# Tuning a nanobody against a Spo0A homolog

Our target was the stage 0 sporulation protein A (Spo0A) homolog from Pseudobacteroides, or possibly one domain of it.

Target sequence: MYSIILISNDNFGNSLKKELRKRKFKMFFSSKPKPGLDKAKTKRPDILIINYVFKGSFMLFDMIKEIRSDSTLKNSLVFILSENKDEFDKVLAIELGADEYMVKPVDINQILFKLKCLLRYKKNILH

Starting nanobody: QVQLVESGGGLVQAGGSLRLSCAASGFDFSRSFMGWYRQAPGKEREFVAAIRLLTGITYYADSVKGRFTISRDNAKNTVYLQMNSLKPEDTAVYYCAVFERPGGSRGSMNYYWGQGTQVTVSS

Folding the sequences together gives this model.
């Protein structure tokens, strides 16, 4: 059973949380990035989903770098849901270590499909 | 150590042109992007343009497309931002940035900033 922390401050995040629980994921939640990251370091989730509107792009980028440098989280999957359509910010997020970056609005079924693909890939690498 | 030196800022009239330069050293050119961000007083730093140094693939903010052109000179380890048809809204401090992946490790990219160069566009 895979575990997910969802860092989110909107109603889309609430809907996503419900759908992921239907799919038998163990769910953790935070409404803010820093407390969310602190909880992730304790709970050691398989996936971090970040659905949060940062004041500037580099706050997100700094968070991705922190995840990748942390000994407990460096191999966790990082899934970004963002309203930022800037193509370079997407490219940079991936280069910094995000596994997926989706621009909202996005269908929850597309998110579930991408999560399934990423988890299969992670399972194969760890074996 | 990554070092960045911007130049070419100044005062220019609306409709005019400026060319910014950023000379950079201390990083692996083949795995890096370089680019420009800008920050107006009281605003967040915003993306302007970037180039993947190995391939020359370019990226632009919508607000500057068609007016600004980023280019590179591999022999001088320098990128340029040609700014044409300047508007008062382009007034900002322009920062050069390097996005470097040390050692080729996926997910380990670092980013570095220059000191900034002031561009002022008067009406």
């Amino acid at each position: 059973m895979y575990s997910i922390i969802l860092i989110s401050n909107d109603n889309f995040g609430n809907s996503l949380k419900k759908e992921l629980r239907k799919r038998k994921f163990k769910m953790f939640f935070s409404s803010k990035p820093k407390p969310g990251l602190d909880k992730a370091k304790t709970k050691r989730p398989d996936i971090l989903i970040i659905n949060y509107v940062f004041k500037g792009s580099f706050m997100l980028f700094d968070m991705i770098k922190e995840i990748r440098s942390d000994s407990t989280l460096k191999n966790s999957l990082v899934f970004i849901l963002s309203e930022n359509k800037d193509e370079f910010d997407k490219v940079l997020a991936i280069e910094l270590g995000a596994d997926e970056y989706m621009v909202k609005p996005v269908d929850i079924n597309q998110i579930l499909f991408k999560l399934k693909c990423l988890l299969r890939y992670k399972k194969n690498i760890l074996h | 150590q990554v070092q960045l030196v911007e130049s070419g800022g100044g005062l220019v009239q609306a409709g005019g042109s400026l060319r910014l330069s950023c000379a950079a050293s201390g990083f692996d050119f083949s795995r890096s992007f370089m680019g420009w961000y800008r920050q107006a007083p009281g605003k967040e730093r915003e993306f302007v343009a970037a180039i993947r140094l190995l391939t020359g693939i370019t990226y632009y903010a919508d607000s500057v497309k068609g007016r600004f052109t980023i280019s590179r000179d591999n022999a001088k380890n320098t990128v340029y931002l040609q700014m044409n048809s300047l508007k008062p809204e382009d007034t900002a401090v322009y920062y050069c940035a390097v996005f470097e992946r040390p050692g080729g490790s996926r997910g380990s990219m670092n980013y570095y900033w220059g000191q900034g160069t002031q561009v002022t566009v008067s009406s």

The site was mostly helical. The target's Phe58, Phe61, Phe88, Val91, Leu92 and Leu96 offered a hydrophobic surface, accompanied by charged residues such as Asp62, Lys65 and Glu95. The nanobody met it with all three CDR loops and part of its framework.

Residues are numbered sequentially along each chain, rather than by an antibody scheme. Nothing here was measured: every structure and every outcome was computed.

## 1. F33R and G107R

Carrying F33R and G107R, the binder was predicted to bind far worse than the starting design. Its Phe33, in CDR1, had rested against the target's Phe88, Val91 and Glu95, while Gly107, in CDR3, only grazed the surface. The mutant could not be placed reliably. Burying a charge at position 33 may have been costly, but the two mutations were not separated.

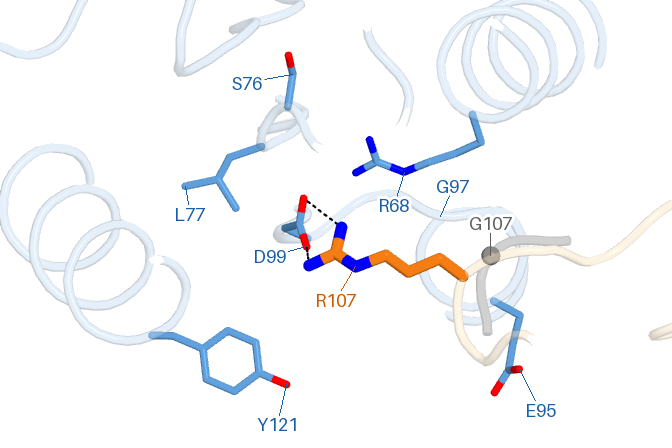
G107R near target Arg68, Glu95 and Asp99, with the old residue in gray, the new in orange and the target's residues in blue. Only one of the repeated predictions is pictured each time, with dashes for its possible hydrogen bonds; a bond that most other predictions lack is treated as absent in the text.

## 2. Y59K, S108R and N110E

With Y59K, S108R and N110E, the binder was expected to engage the target much less readily. Tyr59, in CDR2, had covered target Glu87, Phe88 and Val91. In CDR3, Asn110 had hydrogen-bonded to target Lys65, and Ser108 had no regular partner. No trustworthy pose emerged, so the loss of the tyrosine ring was only one suspect.

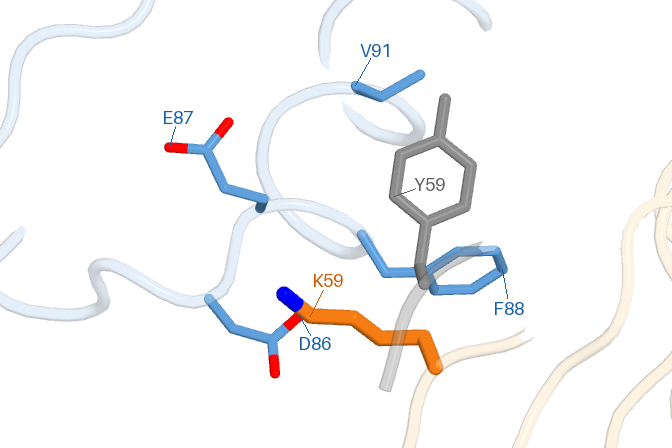
Y59K beside target Asp86, Glu87, Phe88 and Val91.

## 3. F33S, Y59T and R106Y

In the F33S, Y59T and R106Y mutant, the modelled hold on the target was far weaker, and the docking was uncertain. Arg106, in CDR3, had merely brushed target Asp99. The other mutations removed two rings from target Phe88 and Val91, and small polar side chains probably could not cover that surface.

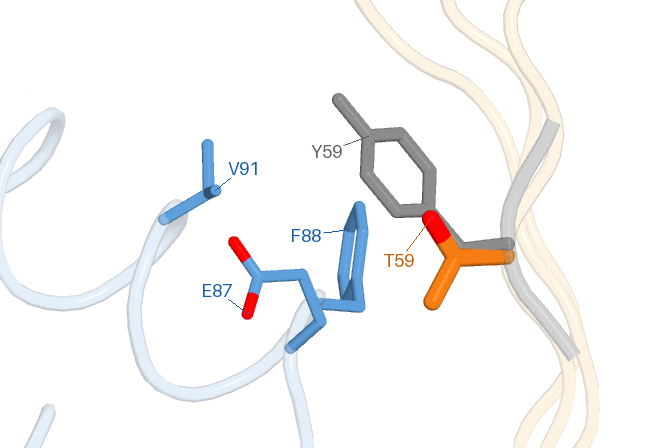
Y59T beside target Glu87, Phe88 and Val91.

## 4. A50I, R106D and Y111Q

When the binder underwent A50I, R106D and Y111Q, its complex was predicted to form far less readily. Ala50, in CDR2, had sat against target Phe88. Tyr111, in CDR3, had lain against target Phe58, Phe61 and Lys65 and hydrogen-bonded to Asp62. Crowding at 50, charge reversal at 106 or the missing ring could each have hurt, and there was no dependable structure to consult.

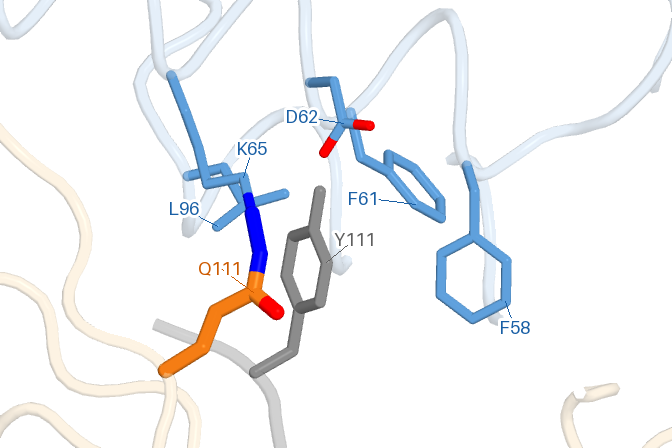
Y111Q among target Phe58, Phe61, Asp62, Lys65 and Leu96.

## 5. Y59F, F99E and G107L

After Y59F, F99E and G107L, predicted affinity fell sharply, leaving the starting nanobody as the best design so far. Its Phe99, in CDR3, had nestled among target Phe58, Phe88 and Leu92, poor surroundings for a carboxylate. That seemed the likeliest trouble, although the mutant, whose pose was unresolved, had also lost a hydroxyl at 59 and a flexible glycine at 107.

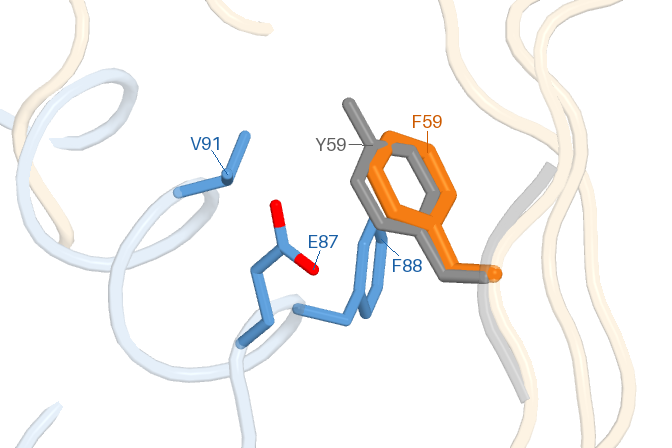
Y59F, laid onto the earlier design's pose, with target Glu87, Phe88 and Val91.

## 6. R101Y

Carrying R101Y alone, the binder improved in predicted binding and became the best design so far. Arg101, in CDR3, had formed a salt bridge with target Glu95, whereas the tyrosine found no lasting contact. So the contacts did not explain the gain, but they did suggest that this salt bridge was dispensable.

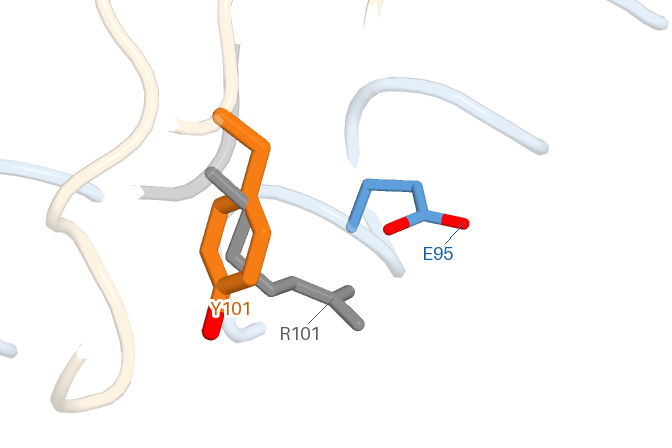
R101Y with target Glu95.

## 7. R106K and Y111W

With R106K and Y111W added, the binder was computed to bind more readily, and both mutations were kept. Trp111 gave up the tyrosine's hydrogen bonds to target Asp62 but pressed against that residue, along with Phe58, Phe61, Lys65 and Leu96. A broader ring plausibly suited this largely hydrophobic patch.

Arg106 had by now been forming a salt bridge with target Asp99, close to the like charge of Arg68; Lys106 had neither interaction. Contacts shifted elsewhere too, with the binder's Phe33 reaching target Leu92, and neither mutation could take sole credit.

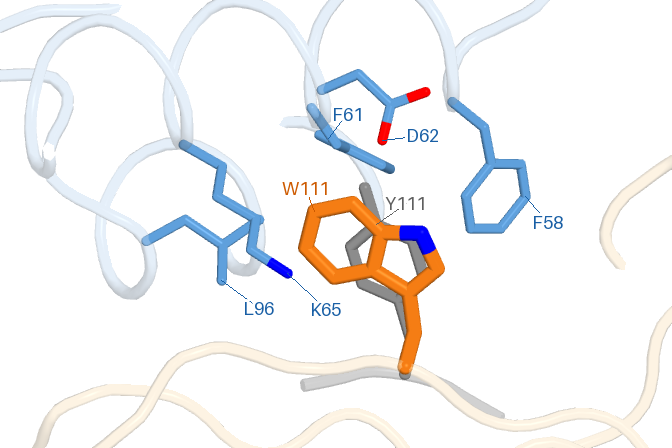
Y111W among target Phe58, Phe61, Asp62, Lys65 and Leu96.

## 8. Y59G, F99L and P102A

In the Y59G, F99L and P102A mutant, the predicted grip was much weaker than in the best design so far. Two rings that had touched target Phe88 were gone, as was a CDR3 proline that had skimmed target Glu95 and Leu96. No convincing complex emerged, perhaps because of lost packing, looser loops or both.

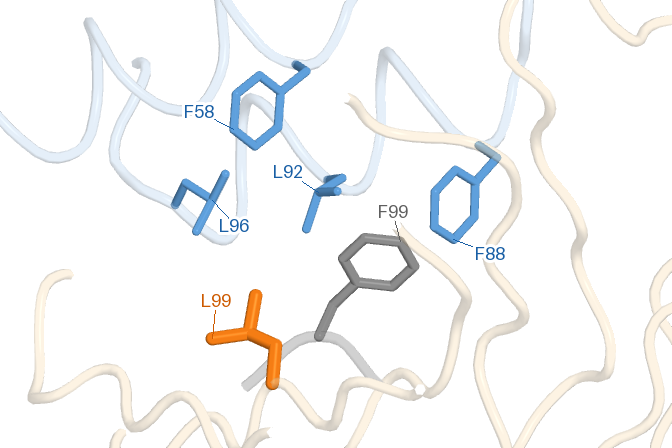
F99L among target Phe58, Phe88, Leu92 and Leu96.

## 9. F33L

When the binder underwent F33L alone, the complex was expected to form far less readily. Phe33 had spanned target Phe88, Val91, Leu92 and Glu95, and the mutant had no reliable placement. Because leucine is also hydrophobic, this single mutation suggested that the position needed the size or flat face of an aromatic ring.

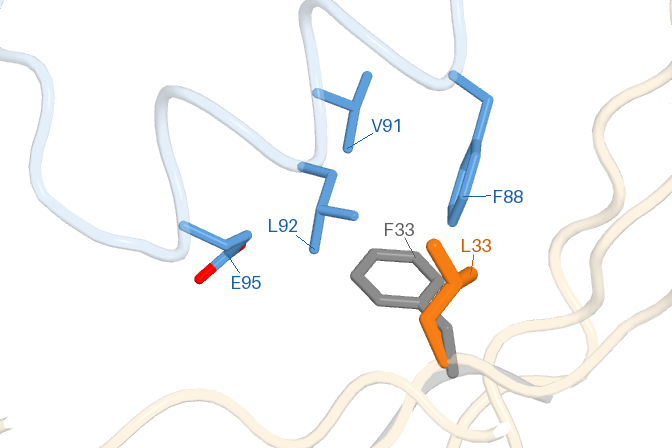
F33L, laid onto the earlier design's pose, with target Phe88, Val91, Leu92 and Glu95.

## 10. F33I, R52K and F99R

After F33I, R52K and F99R, computed affinity dropped steeply, and the binding mode became uncertain. Arg52, in CDR2, had made a salt bridge with target Glu95, and lysine at least preserved its charge. The likelier causes were the lost ring at 33 and a charge at 99, facing target Phe58, Phe88 and Leu92.

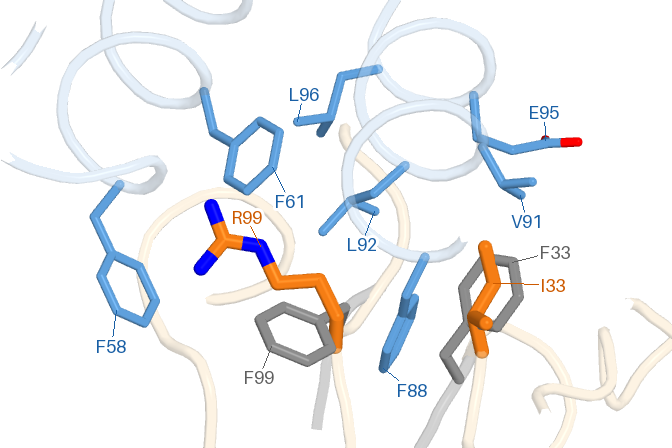
F33I and F99R with target Phe58, Phe88, Val91, Leu92 and Glu95.

## 11. F99Y

Carrying only F99Y, the binder was severely impaired in predicted binding and could not be docked with confidence. The whole difference was one hydroxyl. Among target Phe58, Phe88 and Leu92, that group presumably lacked either room or a hydrogen-bond partner. An aromatic ring alone was evidently not enough here.

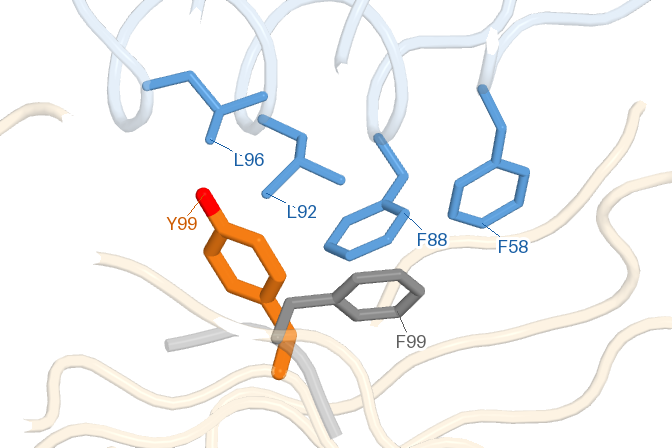
F99Y among target Phe58, Phe88, Leu92 and Leu96.

## 12. F33Y, K106R and M109L

With F33Y, K106R and M109L, the binder was predicted to bind more readily, and it became the best design so far. Tyr33 kept a ring against target Phe88 and Val91 and, while losing Leu92, added a hydrogen bond to Glu95. This time, then, the extra hydroxyl had a partner, although the binder's Arg52 lost its salt bridge to that same glutamate.

The restored Arg106 again paired with target Asp99 beside Arg68. Leu109, in CDR3, touched less than methionine had, but retained target Leu96 and a backbone hydrogen bond to Lys65. The tyrosine's new bond was an attractive explanation, but it was never tested alone.

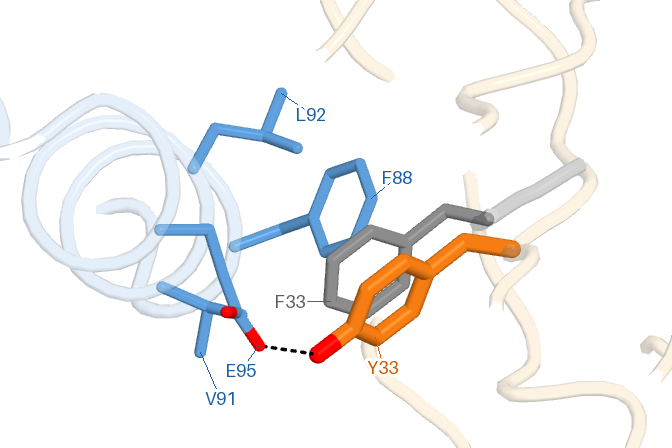
F33Y with target Phe88, Val91, Leu92 and Glu95.

## 13. Y101P

In the Y101P mutant, the modelled hold was about unchanged, and the mutation was not adopted. Tyr101 had come to lean on target Glu95, which proline scarcely reached. Elsewhere, the binder's framework Glu44 gained a salt bridge with target Lys55. The ring at 101 apparently contributed little, so the earlier gain may have come from removing arginine.

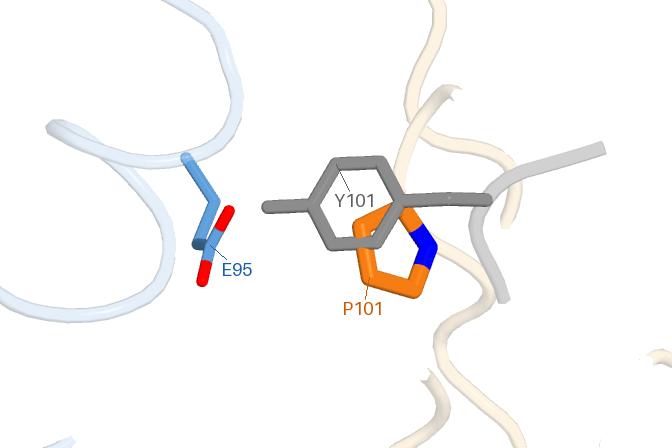
Y101P with target Glu95.

## 14. R106P, N110D and W111Y

When the binder underwent R106P, N110D and W111Y, its complex was predicted to form much less readily. Pro106 lost the salt bridge to target Asp99, and both Asp110 and the Leu109 backbone lacked the earlier hydrogen bonds to target Lys65. Notice that placing an acid near that lysine produced no salt bridge. Tyr111 regained a hydrogen bond to target Asp62 but let go of Phe61 and Leu96. Together, these losses probably loosened CDR3.

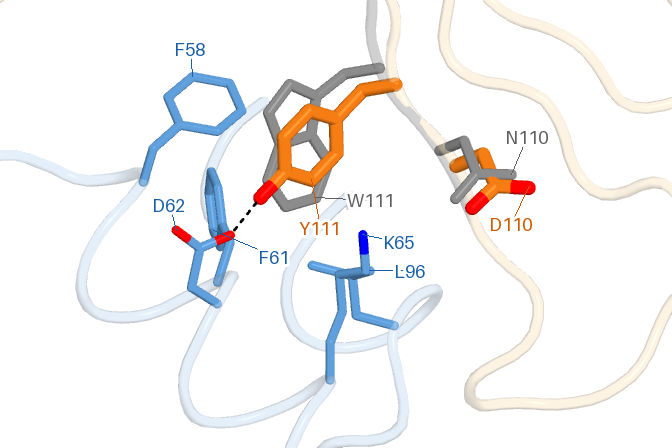
W111Y and N110D with target Phe58, Phe61, Asp62, Lys65 and Leu96.

## 15. Y33T, R106P and G107A

After Y33T, R106P and G107A, expected affinity decreased greatly. Thr33 reached only target Phe88, giving up Val91 and the hydrogen bond to Glu95. Pro106 traded target Arg68 and Asp99 for Leu96 and Gly97, while Ala107 touched target Ser69 and lost the backbone hydrogen bond that glycine had been making with Leu96. New polar contacts elsewhere, including the binder's Arg52 with target Glu95, did not compensate. The result fitted a need for a ring at 33, though the CDR3 changes may also have mattered.

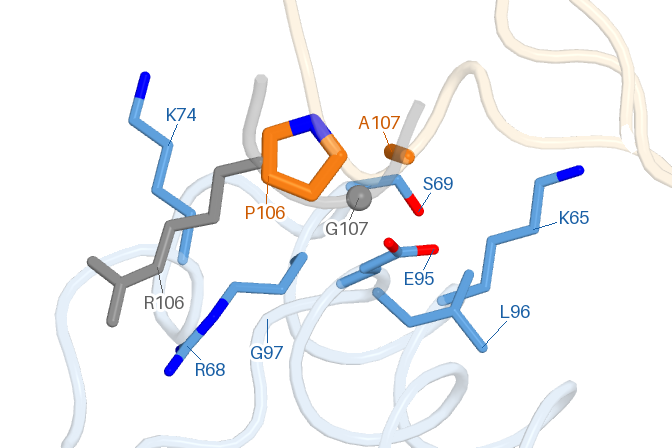
R106P and G107A near target Arg68, Ser69, Leu96 and Gly97.

## 16. L54S, Y101P and G107R

Carrying L54S, Y101P and G107R, the binder improved in predicted binding over the best design so far, and all three were kept. Position 54, in CDR2, had no stable contact before or after. Pro101 only grazed target Glu95, and Arg107 lost glycine's backbone bond to target Leu96 without finding a partner.

The mutated residues' own contacts therefore did not explain the gain. CDR3 may have settled differently: Ser108 now met target Lys65, Leu109 met target Glu95, and Arg106 gave up both its salt bridge and its close approach to target Arg68. In hindsight, G107R was tolerable here, which cast more suspicion on F33R in the first mutant.

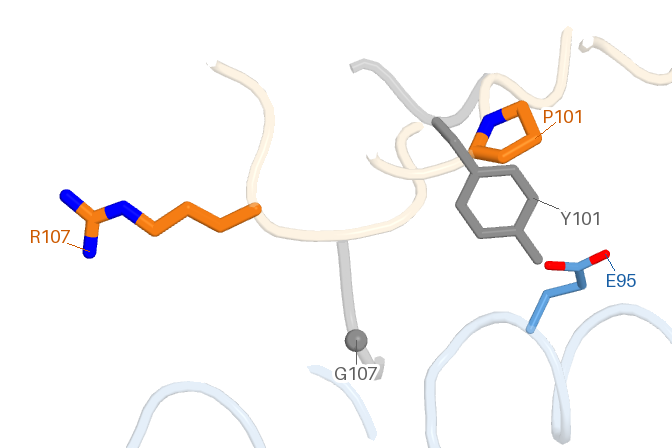
G107R and Y101P with target Glu95, the old binder laid onto the new pose.

## The final design and what the predictions favored

That last mutant was the best overall, with a confidently modelled interface and far better predicted binding than the start. Its net mutations were F33Y, L54S, R101P, G107R, M109L and Y111W.

Final sequence: QVQLVESGGGLVQAGGSLRLSCAASGFDFSRSYMGWYRQAPGKEREFVAAIRLSTGITYYADSVKGRFTISRDNAKNTVYLQMNSLKPEDTAVYYCAVFEPPGGSRRSLNWYWGQGTQVTVSS

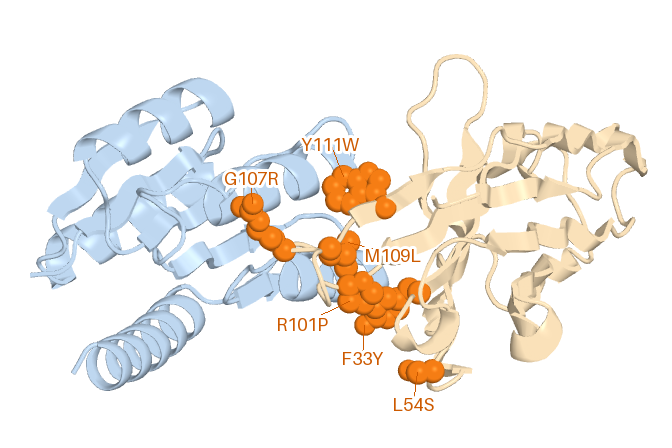
The whole final complex, with the target in pale blue, the binder in pale orange and side chains that differ from the start as orange spheres.

So what did this target want? The predictions favored aromatic rings over its hydrophobic helical surface. The clearest evidence was at binder position 99, where phenylalanine fitted among target Phe58, Phe88 and Leu92 and even tyrosine fared badly, and at position 33, which accepted phenylalanine or tyrosine but not leucine. The binder's Tyr59 and Trp111 extended that cover, although both positions were varied only alongside others. Its framework Tyr37, Phe47 and Trp113 also lay against the target's phenylalanines and were never mutated.

Around that core, the favored design had a small Ala50 against target Phe88, a hydrophobic Leu109 against target Leu92 and Leu96, and hydrogen bonds from Tyr33 to target Glu95 and from Asn110 and the Leu109 backbone to target Lys65. Salt bridges appeared expendable, and position 101 accepted either tyrosine or proline. The predictions argued against removing the rings at 33 and 59, adding polarity or charge at 99, and sacrificing close packing in the hope of a charge pair.